Substitutions in a Nanobody Directed at an Mrr-like N-terminal Domain

The surface covered by this nanobody is a largely helical patch on a bacterial restriction system protein containing an Mrr-like N-terminal domain. It combines aromatic and aliphatic side chains with basic ones and is bordered by loops. All structures and changes in binding described here are computational predictions, not observations.

Target sequence: MAVPNFQEFFWPLLELASDGQEHTLTEAAEVVARRFGLTEAERNEPLPSGKQTRFWNRLSWARTYLQKAQLLASAGRARFRITERGRKVLEEHPPALDVSYLLE

Starting binder sequence: QVQLVESGGGLVQPGGSLRLSCAASGSISSMNITGWYRQAPGEQRESVASMIEGIKAFYADSVKGRFTISRDNAKNTVALQMNSLKPEDTAVYYCHAARFPDDDPIAYWGQGTQVTVSS

Residues are numbered sequentially along each chain, not by an antibody convention. Initially, the binder's CDR1 lies against target Trp61, Tyr65 and Lys68. CDR2 covers target Tyr65, Lys68 to Gln70, and Leu103, while CDR3 meets target Phe6, Ser49, Asn57 and Trp61. Each candidate is built from and compared with the best design so far, called the parent.

Candidate 1. I55M and A98V in the binder: likely a poorer binder than the parent, by prediction. In the parent, CDR2 Ile55 rests on target Leu103 and CDR3 Ala98 on target Trp61. Both replacements remain hydrophobic, but the model cannot place the variant reliably, so the cause is unresolved.

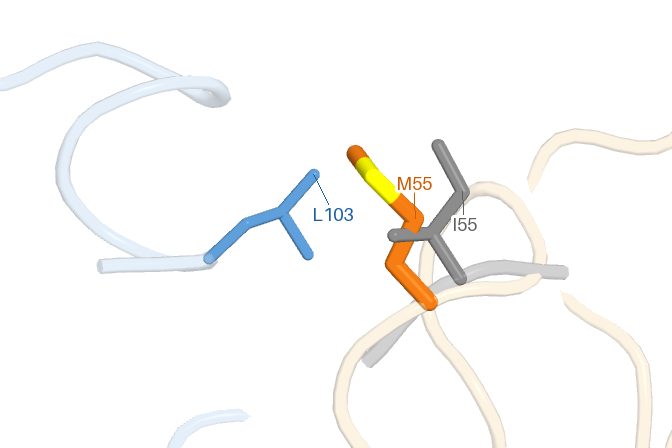
I55M beside target Leu103, with the old side chain gray, the new one orange and target residues blue. These views use one predicted model apiece and draw its polar contacts as dashes; the description keeps to bonds found in a majority of the models.

Candidate 2. Should the binder carry I52L and D102N, its predicted affinity rises sharply. In CDR2, Leu52 keeps isoleucine's contacts with target Tyr65 and Lys68 but not Ala69 and Leu103. In CDR3, Asp102 only grazes the target, whereas Asn102 hydrogen-bonds through its backbone to target Arg54. Binder Ser47 also gains a hydrogen bond to target Lys68. Better seating of the loops may explain the gain, though neither substitution is isolated. This becomes the parent.

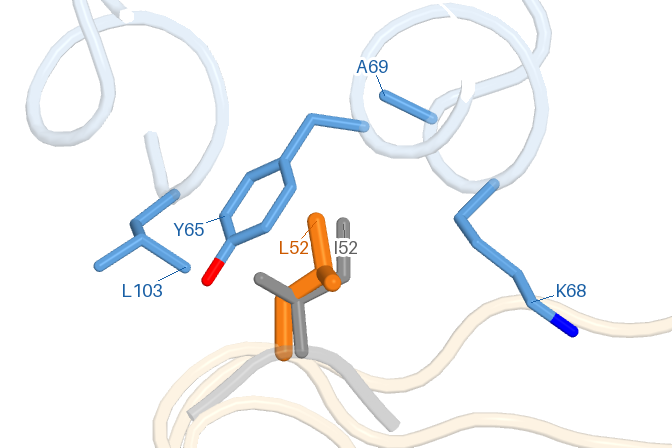
I52L with target Tyr65, Lys68, Ala69 and Leu103.

Candidate 3. The variant with I55E, F58P, N102Y and D103T behaves in the model as a severely compromised binder, with no dependable pose. It puts a charge where Ile55 touches target Leu103, removes the Phe58 ring from target Ala69 and Gln70, and gives up the salt bridge from Asp103 to target Arg54. Any of these could contribute.

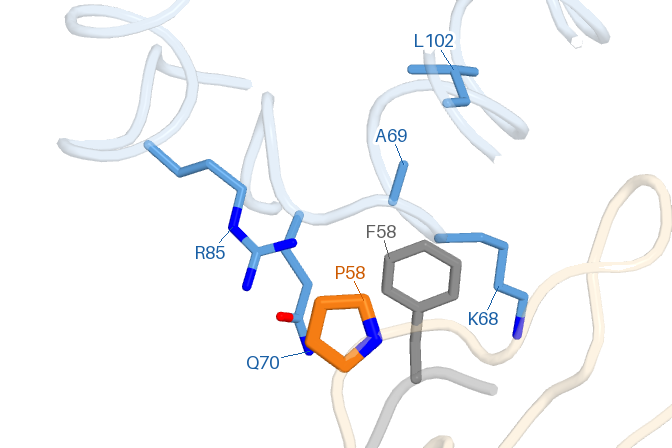
F58P, overlaid on the parent's pose, near target Lys68, Ala69 and Gln70.

Candidate 4. A98L, P101N, D104E and P105R in CDR3: a much better binder than the parent, by prediction. Leu98 offers target Trp61 more hydrophobic surface than alanine does. Arg105 also lies against that ring and, unlike proline, hydrogen-bonds to target Thr64, despite the like charge of nearby target Arg63. Binder Glu104 retains contact with target Leu47 and Ser49, and position 101 still has no stable partner. Fuller coverage around the tryptophan plausibly helps, and all four substitutions are carried forward.

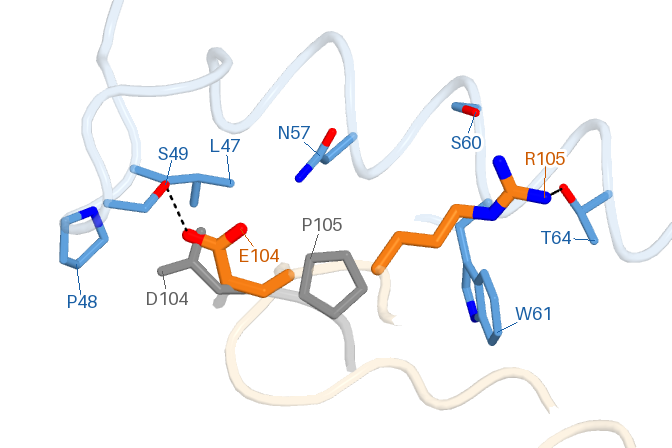
D104E and P105R with target Leu47, Ser49, Trp61 and Thr64.

Candidate 5. With Y59S, L98A, F100G and R105F, the binder's predicted affinity falls. Ser59 preserves the backbone hydrogen bond to target Gln70, but Ala98 and Gly100 scarcely reach target Trp61, which their predecessors pack against. Phe105 touches that ring but cannot hydrogen-bond to target Thr64. These losses together may account for the decline.

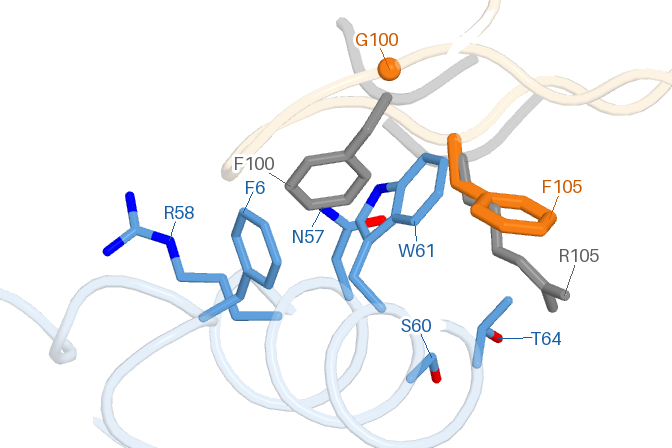
R105F and F100G with target Asn57, Arg58, Trp61 and Thr64.

Candidate 6. The L52P, E104N variant is modelled as a badly weakened binder and has no reliable placement. In the parent, Leu52 touches target Tyr65, Lys68 and Leu103, while binder Glu104 hydrogen-bonds to target Ser49. Proline may distort CDR2, and the shorter asparagine may fall short of the serine.

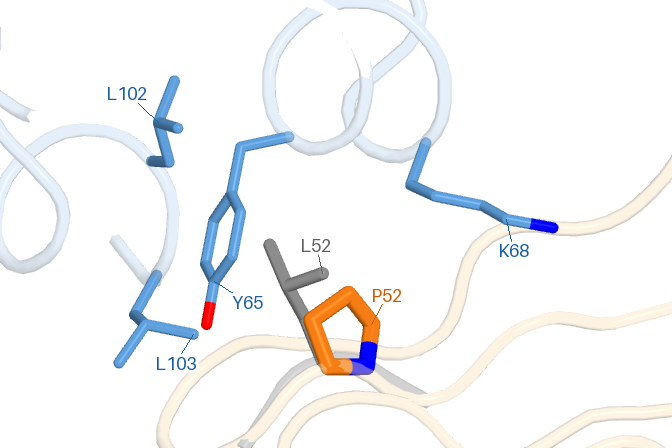
L52P, overlaid on the parent's pose, near target Tyr65, Lys68 and Leu103.

Candidate 7. L52V and F58G in CDR2: a much poorer binder than the parent, by prediction. Val52 keeps all of leucine's partners, but Gly58 has no side chain to replace the ring lying across target Lys68, Ala69 and Gln70. Hydrogen bonds from binder Ser50 to target Lys68 and from Arg105 to target Thr64 also disappear. The missing ring is the likelier cause, although it is not tested alone.

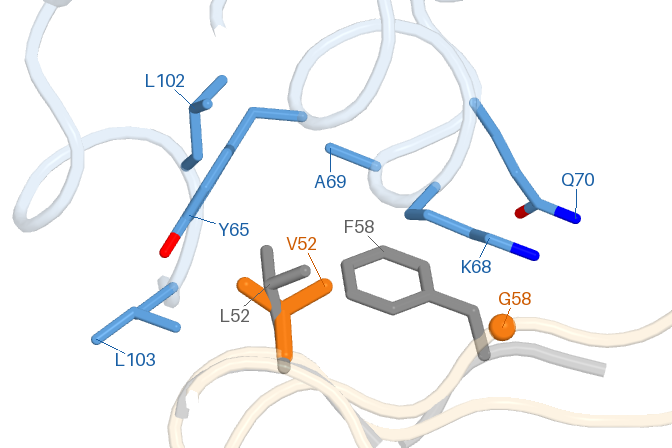
L52V and F58G with target Tyr65, Lys68, Ala69 and Gln70.

Candidate 8. Should the binder carry F100Y and D103R, its predicted affinity drops steeply, and no trustworthy pose emerges. Tyr100 adds a hydroxyl to a ring that contacts target Asn57, Arg58 and Trp61 in the parent. More suspect is the charge reversal: Asp103 forms salt bridges with target Arg54 and Arg58, which would be expected to repel an arginine.

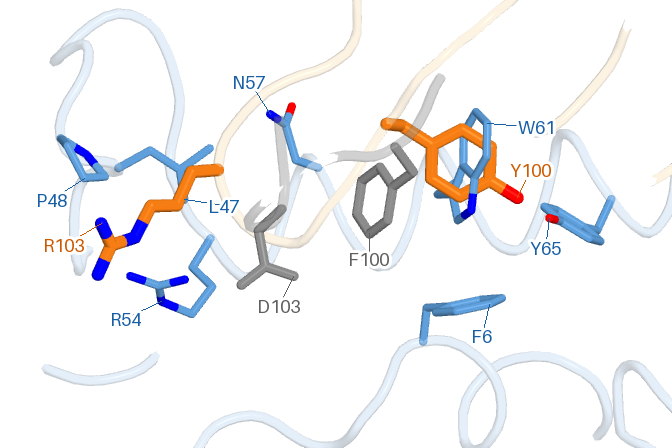
F100Y and D103R, overlaid on the parent's pose, near target Arg54, Asn57 and Trp61.

Candidate 9. The variant with I33F, L52P, F100Y and N102S behaves in the model as a greatly impaired binder whose position is uncertain. Ile33 in CDR1 and Leu52 in CDR2 both rest on target Tyr65 and Lys68 in the parent. A bulky ring and a proline could disrupt this shared packing, but the CDR3 substitutions cannot be excluded.

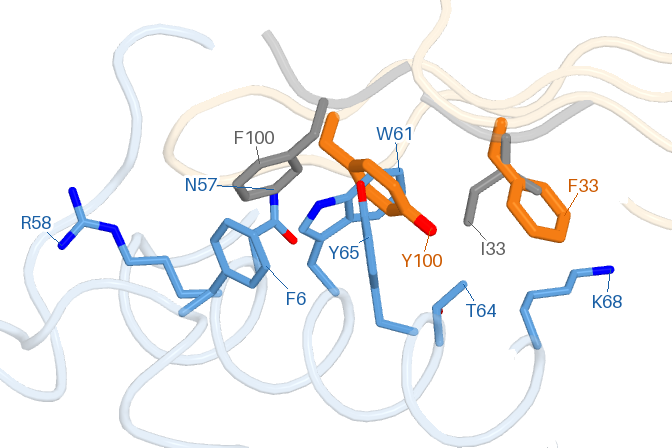
F100Y and I33F, overlaid on the parent's pose, near target Trp61, Tyr65 and Lys68.

Candidate 10. N32R and N102Y in the binder: predicted to bind less well than the parent. CDR1 position 32 trades contact with target Trp61 for a hydrogen bond to target Tyr65. Tyr102, like the asparagine, only brushes the target, and Asp103 loses its packing against target Arg58. With small gains elsewhere, the contacts do not clearly explain the result.

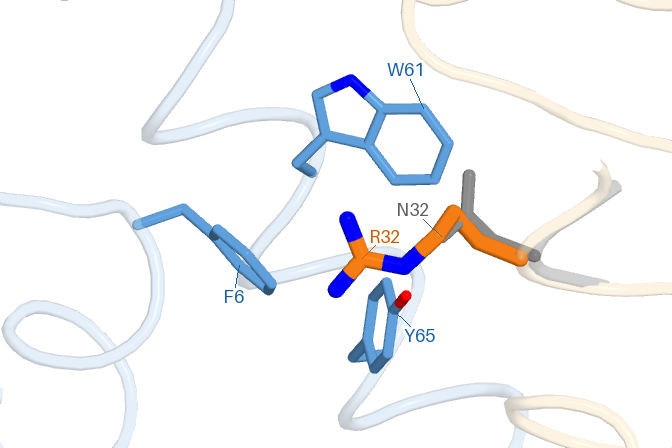
N32R with target Phe6, Trp61 and Tyr65.

Candidate 11. If the binder takes E53G and D103Y, its predicted affinity falls greatly, and the complex cannot be modelled with confidence. Glycine removes the hydrogen bond from Glu53 to target Tyr65. Tyrosine cannot reproduce the salt bridges from Asp103 to target Arg54 and Arg58, again suggesting that a small acid suits this basic patch.

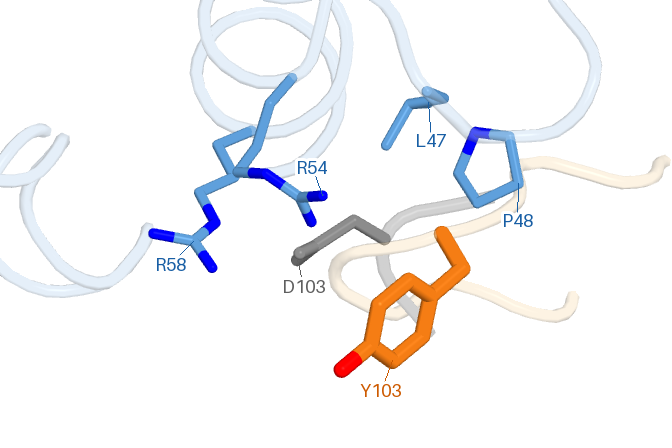
D103Y, overlaid on the parent's pose, near target Arg54 and Arg58.

Candidate 12. The variant with F58Y, F100P, E104D and R105P is modelled as a severely compromised binder. Tyr58 gains a hydrogen bond to the backbone of target Leu102 but leaves target Lys68 and Gln70. The shorter Asp104 hardly reaches target Ser49. Both prolines touch target Trp61, yet the bond from position 105 to target Thr64 is gone. The new hydrogen bond apparently cannot offset the losses.

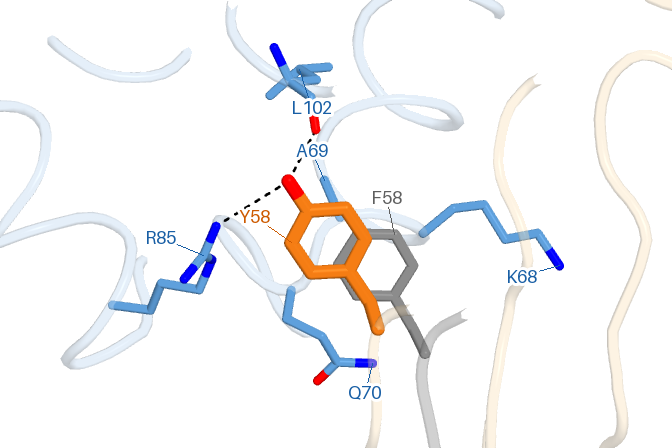
F58Y with target Lys68, Ala69, Gln70, Arg85 and Leu102.

Candidate 13. E53L, F100G, I106R and A107S in the binder: a better binder than the parent, by prediction. Leu53 gives up the hydrogen bond to target Tyr65, Gly100 scarcely touches target Trp61, and positions 106 and 107 make no steady contact. The gains lie elsewhere: Ile33 reaches target Trp61, while Asn101 packs against target Phe6 and hydrogen-bonds to Tyr65. Asn102 now engages target Arg58, as Asp103 loses its salt bridge to Arg54. Glycine may let CDR3 settle differently, but it also appears in candidate 5, so any benefit seems to depend on context. This becomes the parent.

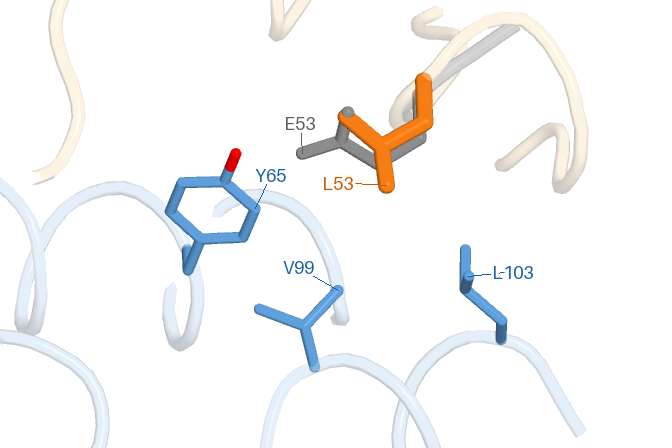
E53L with target Tyr65, Val99 and Leu103.

Candidate 14. Should the binder carry N32K, I33K, N101L and N102Y, its predicted affinity falls sharply, leaving no credible pose. Lys33 places a positive charge where isoleucine packs against target Trp61, Tyr65 and Lys68. The CDR3 substitutions remove both asparagine amides, which hydrogen-bond to target Tyr65, Arg58 and the Phe6 backbone in the parent. Repulsion and lost polar contacts may both contribute.

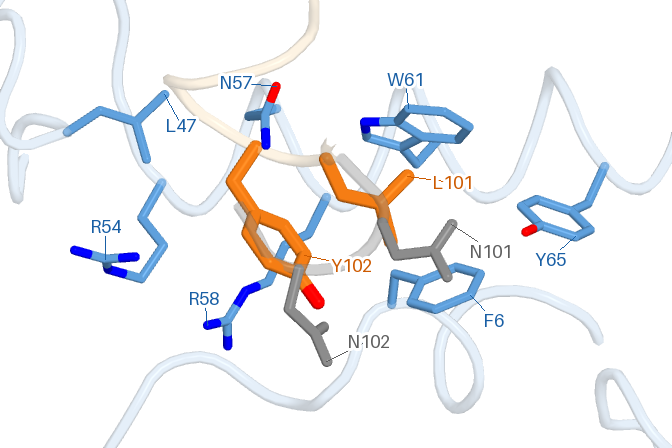
N102Y and N101L, overlaid on the parent's pose, near target Phe6, Arg58 and Tyr65.

Candidate 15. The variant with I33E, S50I, L52W and R105N behaves in the model as a much weaker binder. Glu33 forms a salt bridge with target Lys68, and Trp52 spreads over target Trp61, Thr64, Tyr65 and Lys68. However, the binder shifts: Tyr37 and position 50 lose their hydrogen bonds to target Lys68, and position 105 loses its bond to target Thr64. Attractive new contacts seem not to repay the disturbance.

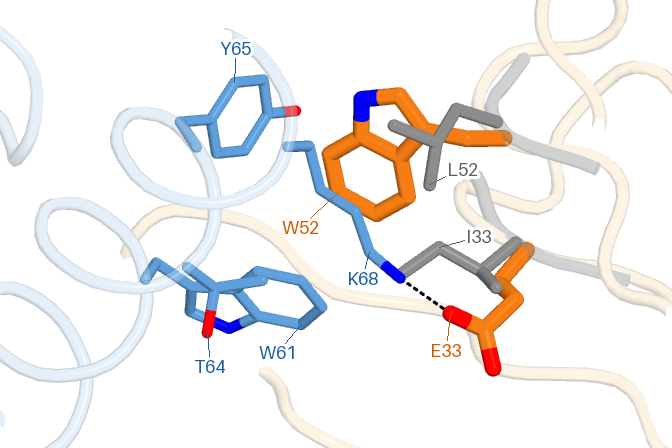
L52W and I33E with target Trp61, Thr64, Tyr65 and Lys68, the parent overlaid on the new pose.

Candidate 16. L98A, N101P, E104D and R105P in CDR3: predicted to bind far less well than the parent. Ala98 and Pro101 preserve packing, but Pro101 cannot hydrogen-bond to target Tyr65. Asp104 leaves target Leu47 and Ser49, and Pro105 moves from target Trp61 and Thr64 to Leu47 and Gln52. The prolines probably reshape the loop at the expense of its hydrogen bonds.

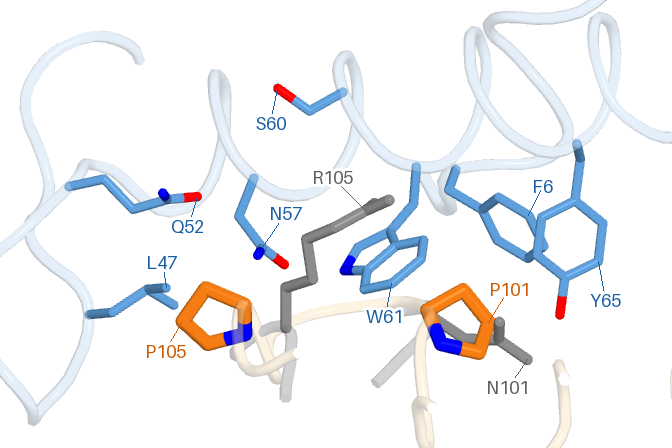
N101P and R105P with target Phe6, Leu47, Gln52, Trp61 and Tyr65.

Candidate 17. With L98E, R99K, N101P and N102D, the binder's predicted affinity declines. Asp102 forms salt bridges with target Arg54 and Arg58, but hydrogen bonds from position 101 to target Tyr65 and from binder Glu104 to target Ser49 are lost. Glu98 sets a charge against target Trp61, while position 99 remains peripheral. Favorable charge pairing appears insufficient to compensate.

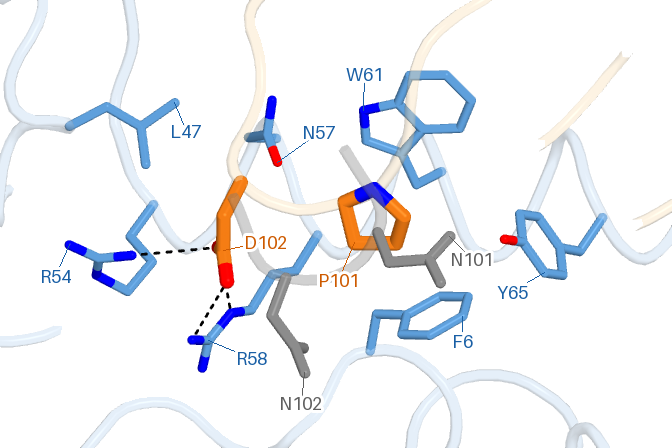
N102D and N101P with target Phe6, Arg54, Arg58 and Tyr65.

Candidate 18. The variant with L53I, F58L, Y59F and G100A is modelled as a severely compromised binder, with no dependable pose. In the parent, positions 53 and 100 make only slight contact, and Tyr59 binds target Gln70 through its backbone. Losing the flat Phe58 ring from target Lys68, Ala69 and Gln70, or the flexibility of Gly100, could be responsible.

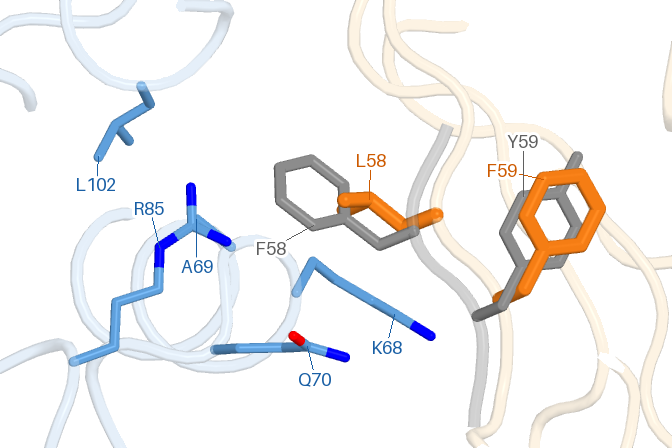
F58L and Y59F, overlaid on the parent's pose, near target Lys68, Ala69 and Gln70.

The best design is candidate 13, which has a confidently modelled interface and is predicted to bind far better than the starting nanobody. It accumulates the substitutions of candidates 2, 4 and 13.

Final binder sequence: QVQLVESGGGLVQPGGSLRLSCAASGSISSMNITGWYRQAPGEQRESVASMLLGIKAFYADSVKGRFTISRDNAKNTVALQMNSLKPEDTAVYYCHALRGNNDERRSYWGQGTQVTVSS

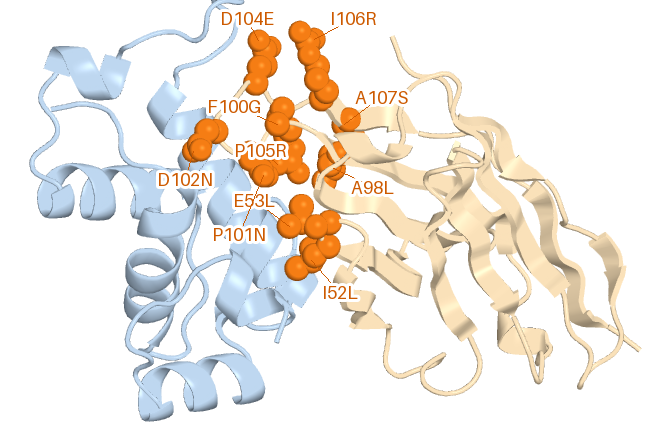
The final complex, with the target pale blue, the binder pale orange and the substituted side chains as orange spheres.

Because every candidate combines substitutions, the preferences at individual positions are inferences. The predictions favor hydrophobic cover for target Trp61, Tyr65 and Leu103, supplied by binder Ile33, Leu52, Ile55 and Leu98. They favor Phe58 across target Lys68 to Gln70, with the hydroxyls of binder Tyr37 and Ser50 bonding to the lysine. In CDR3, they favor amides at 101 and 102 for target Tyr65 and Arg58, a small acid at 103 near the target's arginines, a glutamate at 104 long enough to reach target Ser49, and an arginine at 105 that lies on target Trp61 and bonds to Thr64. Glycine at 100 is acceptable in that setting. They disfavor replacing Phe58 or Asp103, placing a charge at 33, introducing proline at 52, 101 or 105, and gaining a salt bridge at the cost of established packing and hydrogen bonds.